Nanobody variants against an Actinomycetes DUF2255 domain-containing protein

The nanobody covers a surface of strands and loops on this DUF2255 domain-containing protein. The strands offer aliphatic side chains, while the loops offer charged groups and exposed backbone.

Target sequence: MSTWTDAELTTVDAVDELYVASVRPDGTMTRPVTIWAVRVDDRVYLRSVHGRGANWFKATRASGLGHVSIGGVERDVIFTEITDDAEQAQISQAYQAKYGRYAKSIVDSTRTPDALAATLLAIPR

Starting nanobody: QVQLQESGGGLVQAGGSLRLSCAASGTILSSDVMGWYRQAPGKEREFVATIEGDTPAGYADSVKGRFTISRDNAKNTVYLQMNSLKPEDTAVYYCAVFKDNTTRPRGLYVYWGQGTQVTVSS

Backbone model:
Amino acid sequence: MSTWTDAELTTVDAVDELYVASVRPDGTMTRPVTIWAVRVDDRVYLRSVHGRGANWFKATRASGLGHVSIGGVERDVIFTEITDDAEQAQISQAYQAKYGRYAKSIVDSTRTPDALAATLLAIPR
Amino acid sequence: QVQLQESGGGLVQAGGSLRLSCAASGTILSSDVMGWYRQAPGKEREFVATIEGDTPAGYADSVKGRFTISRDNAKNTVYLQMNSLKPEDTAVYYCAVFKDNTTRPRGLYVYWGQGTQVTVSS
């Protein structure tokens, strides 16, 4: 089982945009989509601000496998859904801390019920 | 080069349990990801659970706390323990192995089993 290195976690803190791709059932990769990502301790999280219906989020549910690219960091990952309320609160705080310089309505979109329902932990493999 | 055979499906009443098994022929490495997937009639195949090595790596939200994936490396077999079954769990359940592929950019070789039917009556 792989973990995120300290250098990779620092990059997640410093770089706004993560590119996410998913493994399709036939083994091919989807085209990368630009999203926001946050770190809490040694964990990296992704949320779909457009909820579970977003194409990139649905793609993560097809195989549960994918790839992330952020600031020169490239990692194959496994996606798992997060539902624990305390963990969700930490994730929401991390979005505010990392992206709080953006307009309030934009940052607030990361903590709606729809966004919480579409929250993934990215586990490096 | 890898063949997968699922077993353990059947008809069960809601609230019941089933244990699915998937035996693999061929070489499966600890770095290869194995998983369970399901397809209900008229729906797309969906992710259920994955395991890397002997450590469960992910579950679909709809099955968390009810299903457990495990792997017996000596038998080259992956299992899905399905508890507290609901009618919504009715589907054909497929086993898959995702192997690294040096000939595809960031793709994987995928091997699928033939599926085993699980039917949960209300």

Numbering runs sequentially along each chain, without an antibody scheme. Target residues are labelled as such; all others are the binder's. Initially, CDR3 lies over target V23, M29 and L65, CDR2 meets target I78, and framework Y37 and F47 rest against target S63. Every structure and binding effect here is computed rather than measured.

1. G58V replaces a CDR2 glycine that only grazes target I78 and T80. Predicted affinity increases, and this variant becomes the running best. V58 packs against target I78, probably supplying nonpolar surface that glycine lacks, although V33, T55 and A57 lose contacts.

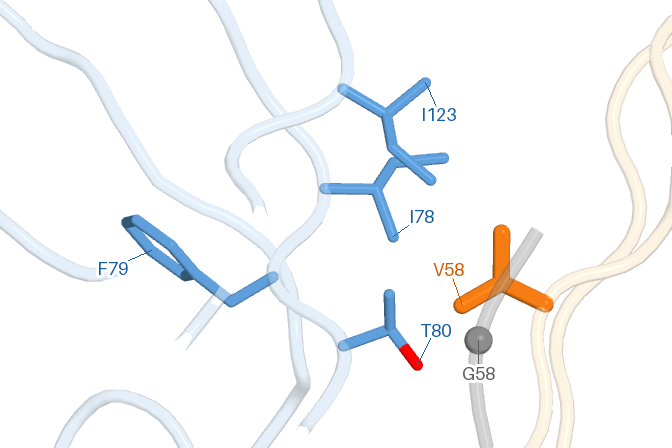
G58V, with the old residue gray, the new one orange and target I78, F79, T80 and I123 blue. The close-ups each come from a single predicted structure, whose polar contacts are dashed; the text follows the consensus of the predictions, so the two can differ.

2. L108Y changes a CDR3 leucine that rests on target V23 and shares a backbone hydrogen bond with target G27. The replacement is computed to be favorable and is kept. Y108 preserves both contacts and adds packing and a hydrogen bond with target R125, likely because its hydroxyl-tipped ring can span nonpolar and polar partners.

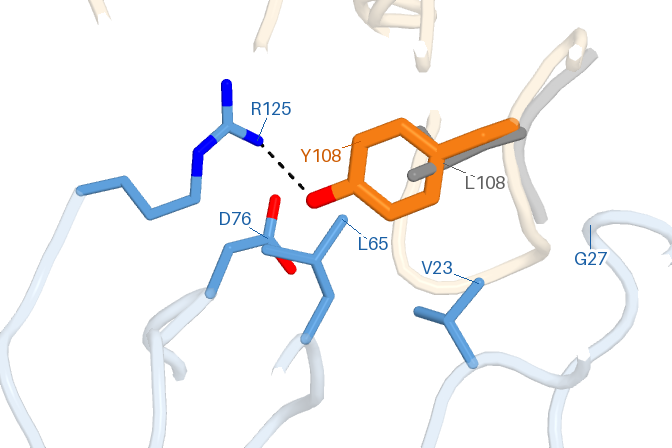
L108Y beside target V23, G27, L65 and R125.

3. V33Y+T55W+F98D+Y108E alters T55, which brushes target M1, and three residues that together cover target V23, S63, L65 and R125. Predicted affinity decreases sharply. No reliable pose emerges. Carboxylates would plausibly be costly against target V23 and L65, but no single replacement can be blamed.

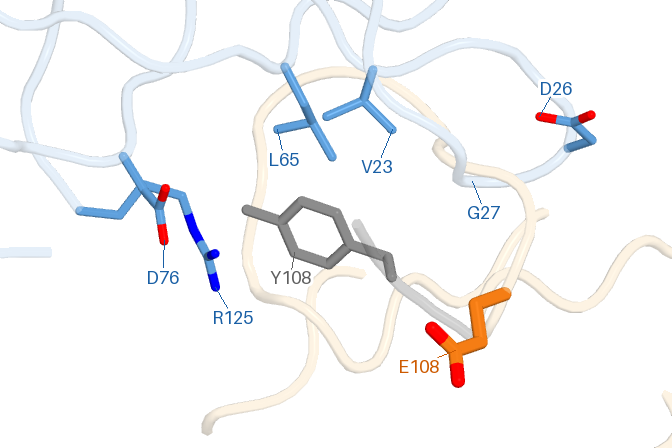
Y108E overlaid on the earlier pose, near target V23, L65 and R125.

4. In E52I+P56I+Y108K+V110H, the outgoing E52 forms a salt bridge with target R125, P56 skims target M1, Y108 spans target V23 and R125, and V110 lies against target D26. The variant underperforms badly in silico. Its placement is uncertain, perhaps partly because two partners of target R125 disappear and a like charge arrives.

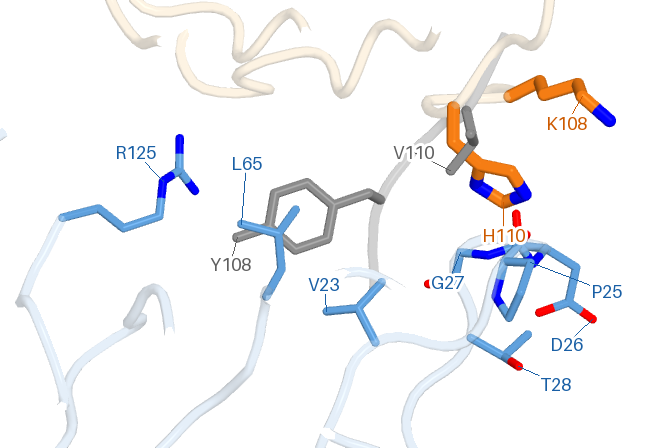
Y108K and V110H on the earlier pose, with target V23, D26 and R125.

5. V33I+R104H+P105N+Y108S replaces V33, on target L65, and Y108, on target V23 and R125; R104 and P105 have no lasting contacts. The combination is computed to be strongly unfavorable. It yields no dependable pose. Serine may be too small to stand in for the ring, though its effect is not isolated.

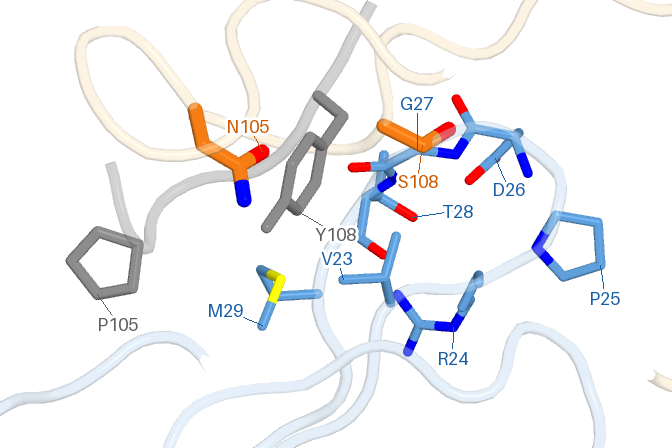
Y108S and P105N on the earlier pose, along target V23 through M29.

6. V58G+D100Y+R106Y changes V58, which covers target I78, T80 and I123, D100, near the like-charged target D76, and R106, here just reaching target M29. Predicted affinity decreases. Y106 settles against target M29 and H67, but G58 makes little contact and Y59 loses its hydrogen bond to target T80. The CDR2 losses may outweigh the gains.

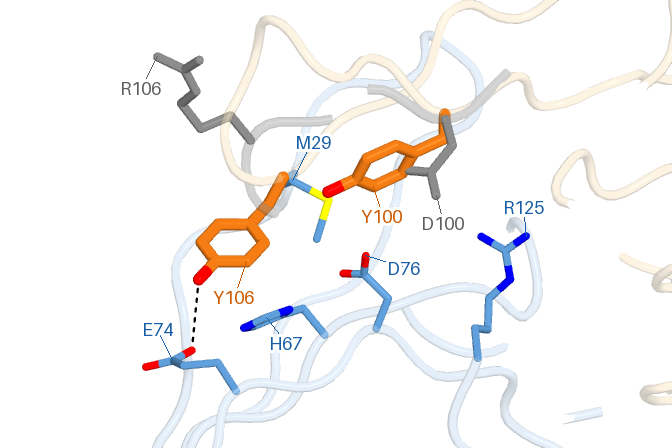
R106Y and D100Y with target M29, H67, E74 and D76.

7. P56L+D100R replaces the proline skimming target M1 and the aspartate near target D76. The pair outperforms the running best in silico and is carried forward. L56 packs against target I78, R100 forms a salt bridge with target D76 despite nearby target R125, and R106 pairs with target E74. Both added nonpolar contact and the switch from repulsion to attraction could contribute.

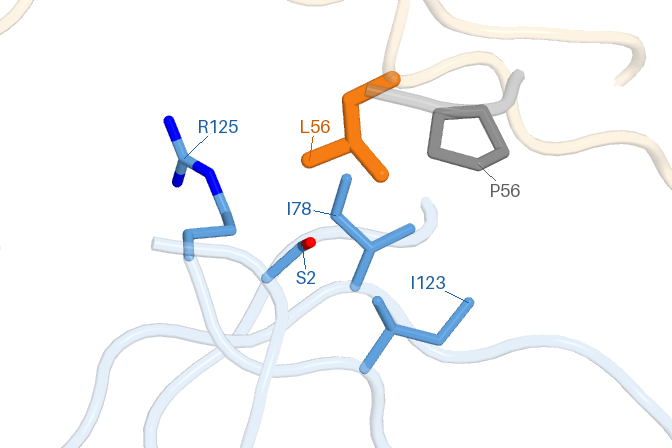
P56L among target S2, I78, I123 and R125.

8. E52D+V58N+Y59H involves E52's salt bridge to target R125, V58's packing against target I78 and I123, and Y59's backbone hydrogen bond to target T80. The variant is computed to be unfavorable. D52, apparently too short, loses the bridge, and H59 has no stable contact. N58 hydrogen-bonds to target F79 and T80, seemingly without repaying those losses.

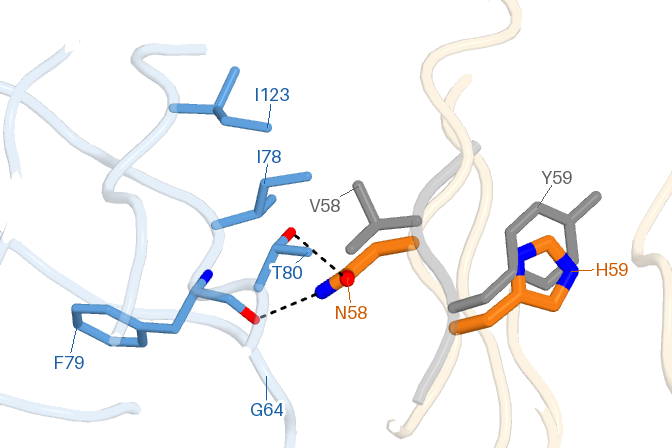
V58N and Y59H beside target I78, F79 and T80.

9. V58L+Y59V+F98W+V110P changes the CDR2 residues meeting target I78, T80 and I123, along with F98, on target V23, S63 and L65, and V110, on target D26. It underperforms in silico. L58, W98 and P110 extend their packing to target T80, P25 and G27 respectively, while V59 loses the backbone hydrogen bond. Apart from that loss, the contacts offer little explanation.

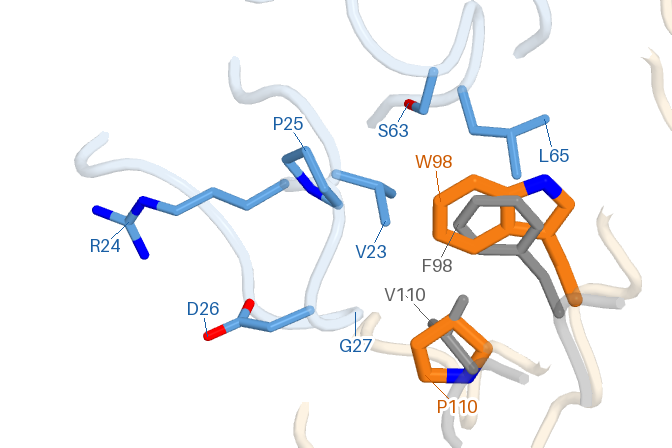
F98W and V110P with target V23, P25, D26, S63 and L65.

10. Y108K alone replaces the tyrosine that touches target V23 and hydrogen-bonds to target G27 and R125. Predicted affinity decreases greatly. K108 holds no persistent contact, and framework F47 loses its backbone bond to target R61. Lysine probably suits neither the nonpolar target V23 nor the positive target R125.

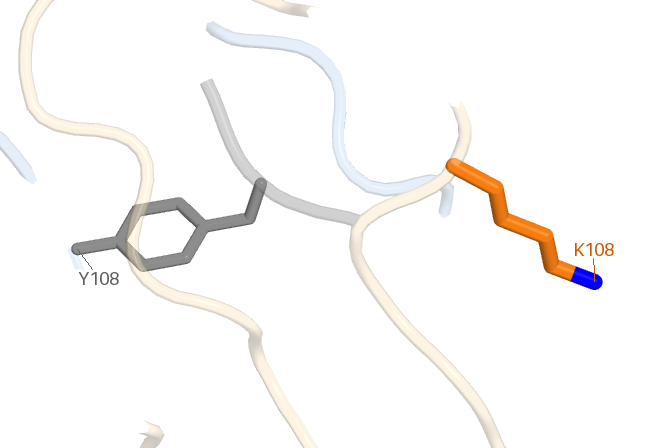
Y108K, with the earlier binder laid onto the variant's pose.

11. F98I+R106K replaces the ring over target V23, S63 and L65 and the arginine engaging target M29, H67 and E74. The pair is computed to be highly unfavorable. The binder cannot be placed with confidence. Isoleucine may fill the ring's space poorly, or lysine may miss arginine's hydrogen bonds.

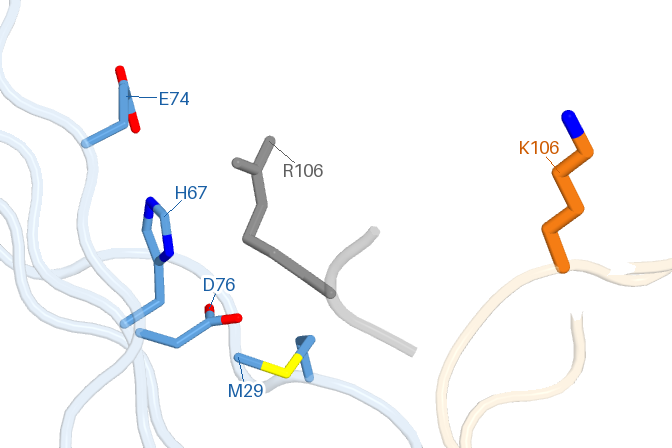
R106K on the earlier pose, near target M29, H67 and E74.

12. S31Y+V58F+R106Q+V110R alters S31, which grazes target R125, V58 on target I78 and I123, R106 at target M29, H67 and E74, and V110 on target D26. The variant underperforms by a wide margin in silico. With no trustworthy pose, the cause stays open; crowding by larger side chains is one possibility.

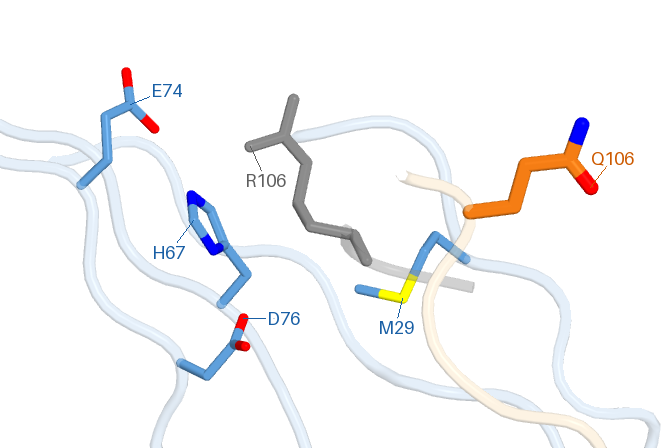
R106Q on the earlier pose, near target M29, H67 and E74.

13. Y108V exchanges only the tyrosine contacting target V23, G27 and R125. Predicted affinity decreases steeply, leaving variant 7 the running best. V108 retains target V23 and G27 but lacks the hydrogen bond to target R125, and F47 loses packing against target S63 and G64. A short nonpolar side chain appears insufficient here.

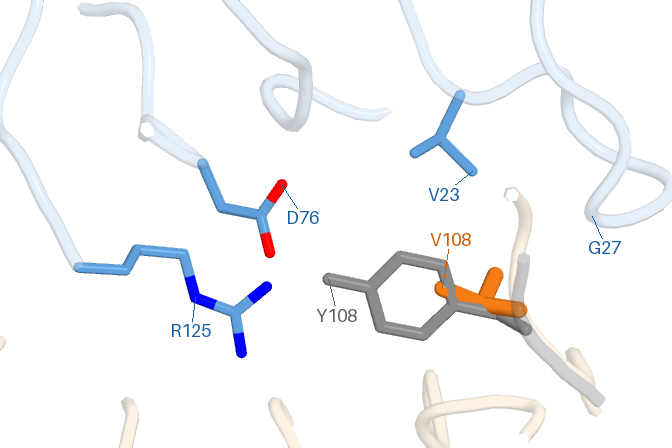
Y108V with target V23, G27, D76 and R125.

14. E52V+V58G+G107L replaces the glutamate paired with target R125, the valine on target I78 and I123, and a CDR3 glycine brushing target G27. Predicted affinity increases, and all three are kept. V52 meets target I78, L107 meets target T28, and Y59 gains a backbone hydrogen bond with target E81. These gains plausibly offset the lost salt bridge and G58's sparse contact.

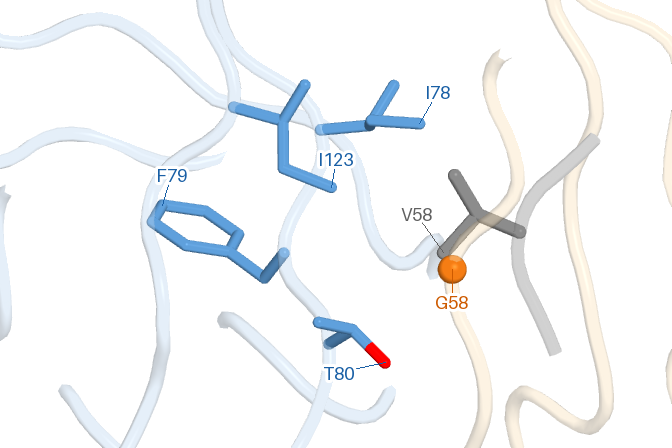
V58G beside target I78, F79, T80 and I123.

15. In K99R+T103R+R106G+Y109D, only R106 starts with steady contacts, at target M29 and H67. The set is computed to be favorable and becomes the running best. None of the new residues engages the target firmly, but F98 now reaches target P25 and Y108 reaches target M29. CDR3 may settle differently, though direct contacts do not explain the gain.

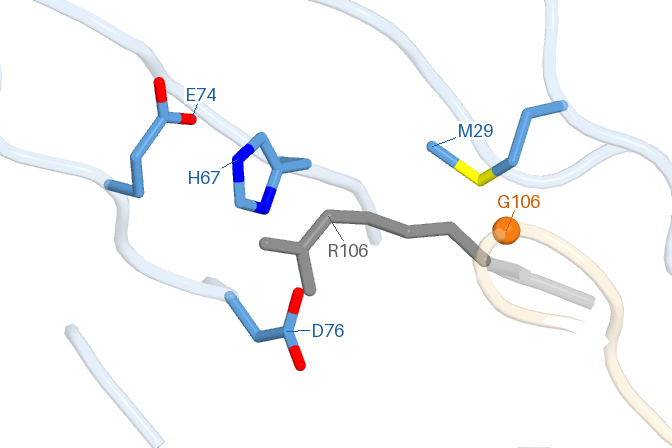
R106G with target M29, H67, E74 and D76.

16. V33T+V52I changes two valines lying against target R125, with V33 also on target L65. The pair underperforms severely in silico and is dropped. T33 keeps target L65 and hydrogen-bonds to target R125, I52 adds target I78, and Y108 loses target M29. A buried hydroxyl or extra bulk may be costly, but the contacts hardly explain so large an effect.

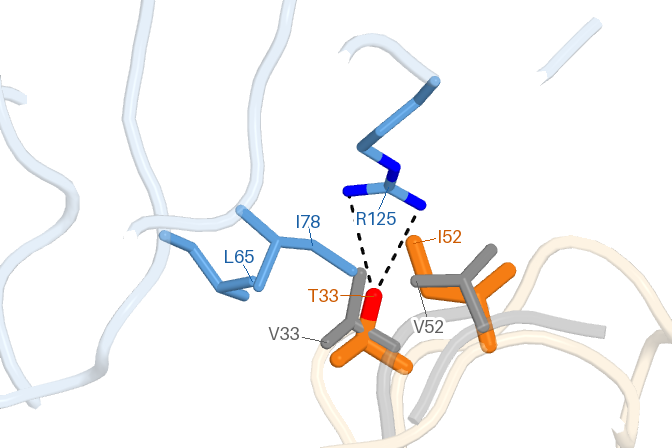
V33T and V52I beside target L65, I78 and R125.

Variant 15 is the overall best, with a confidently modelled interface and far higher predicted affinity than the start. It carries E52V+P56L+K99R+D100R+T103R+R106G+G107L+L108Y+Y109D, with position 58 back at glycine.

Final nanobody: QVQLQESGGGLVQAGGSLRLSCAASGTILSSDVMGWYRQAPGKEREFVATIVGDTLAGYADSVKGRFTISRDNAKNTVYLQMNSLKPEDTAVYYCAVFRRNTRRPGLYDVYWGQGTQVTVSS

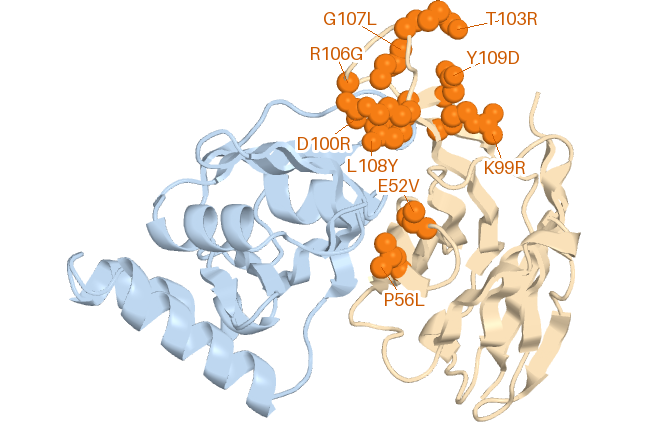
The final complex, with the target pale blue, the binder pale orange and side chains that differ from the start as orange spheres.

The predictions favor aromatic cover of target V23 and L65 by F98 and Y108. The evidence is clearest at 108, where tyrosine also hydrogen-bonds to target R125 and beats leucine, valine and lysine in single replacements. Less directly, combined replacements support valines at 33 and 52 beside target R125, leucines at 56 and 107 against target I123 and T28, and arginine at 100 opposite target D76. Y37, F47, Y59, D61, K64 and W112 surround these with hydrogen bonds involving backbone atoms, while positions 58 and 106 accept glycine in suitable company. The models argue against lysine or a short side chain at 108 and, more tentatively, against replacing V33, Y59 or F98, even where the change adds contacts.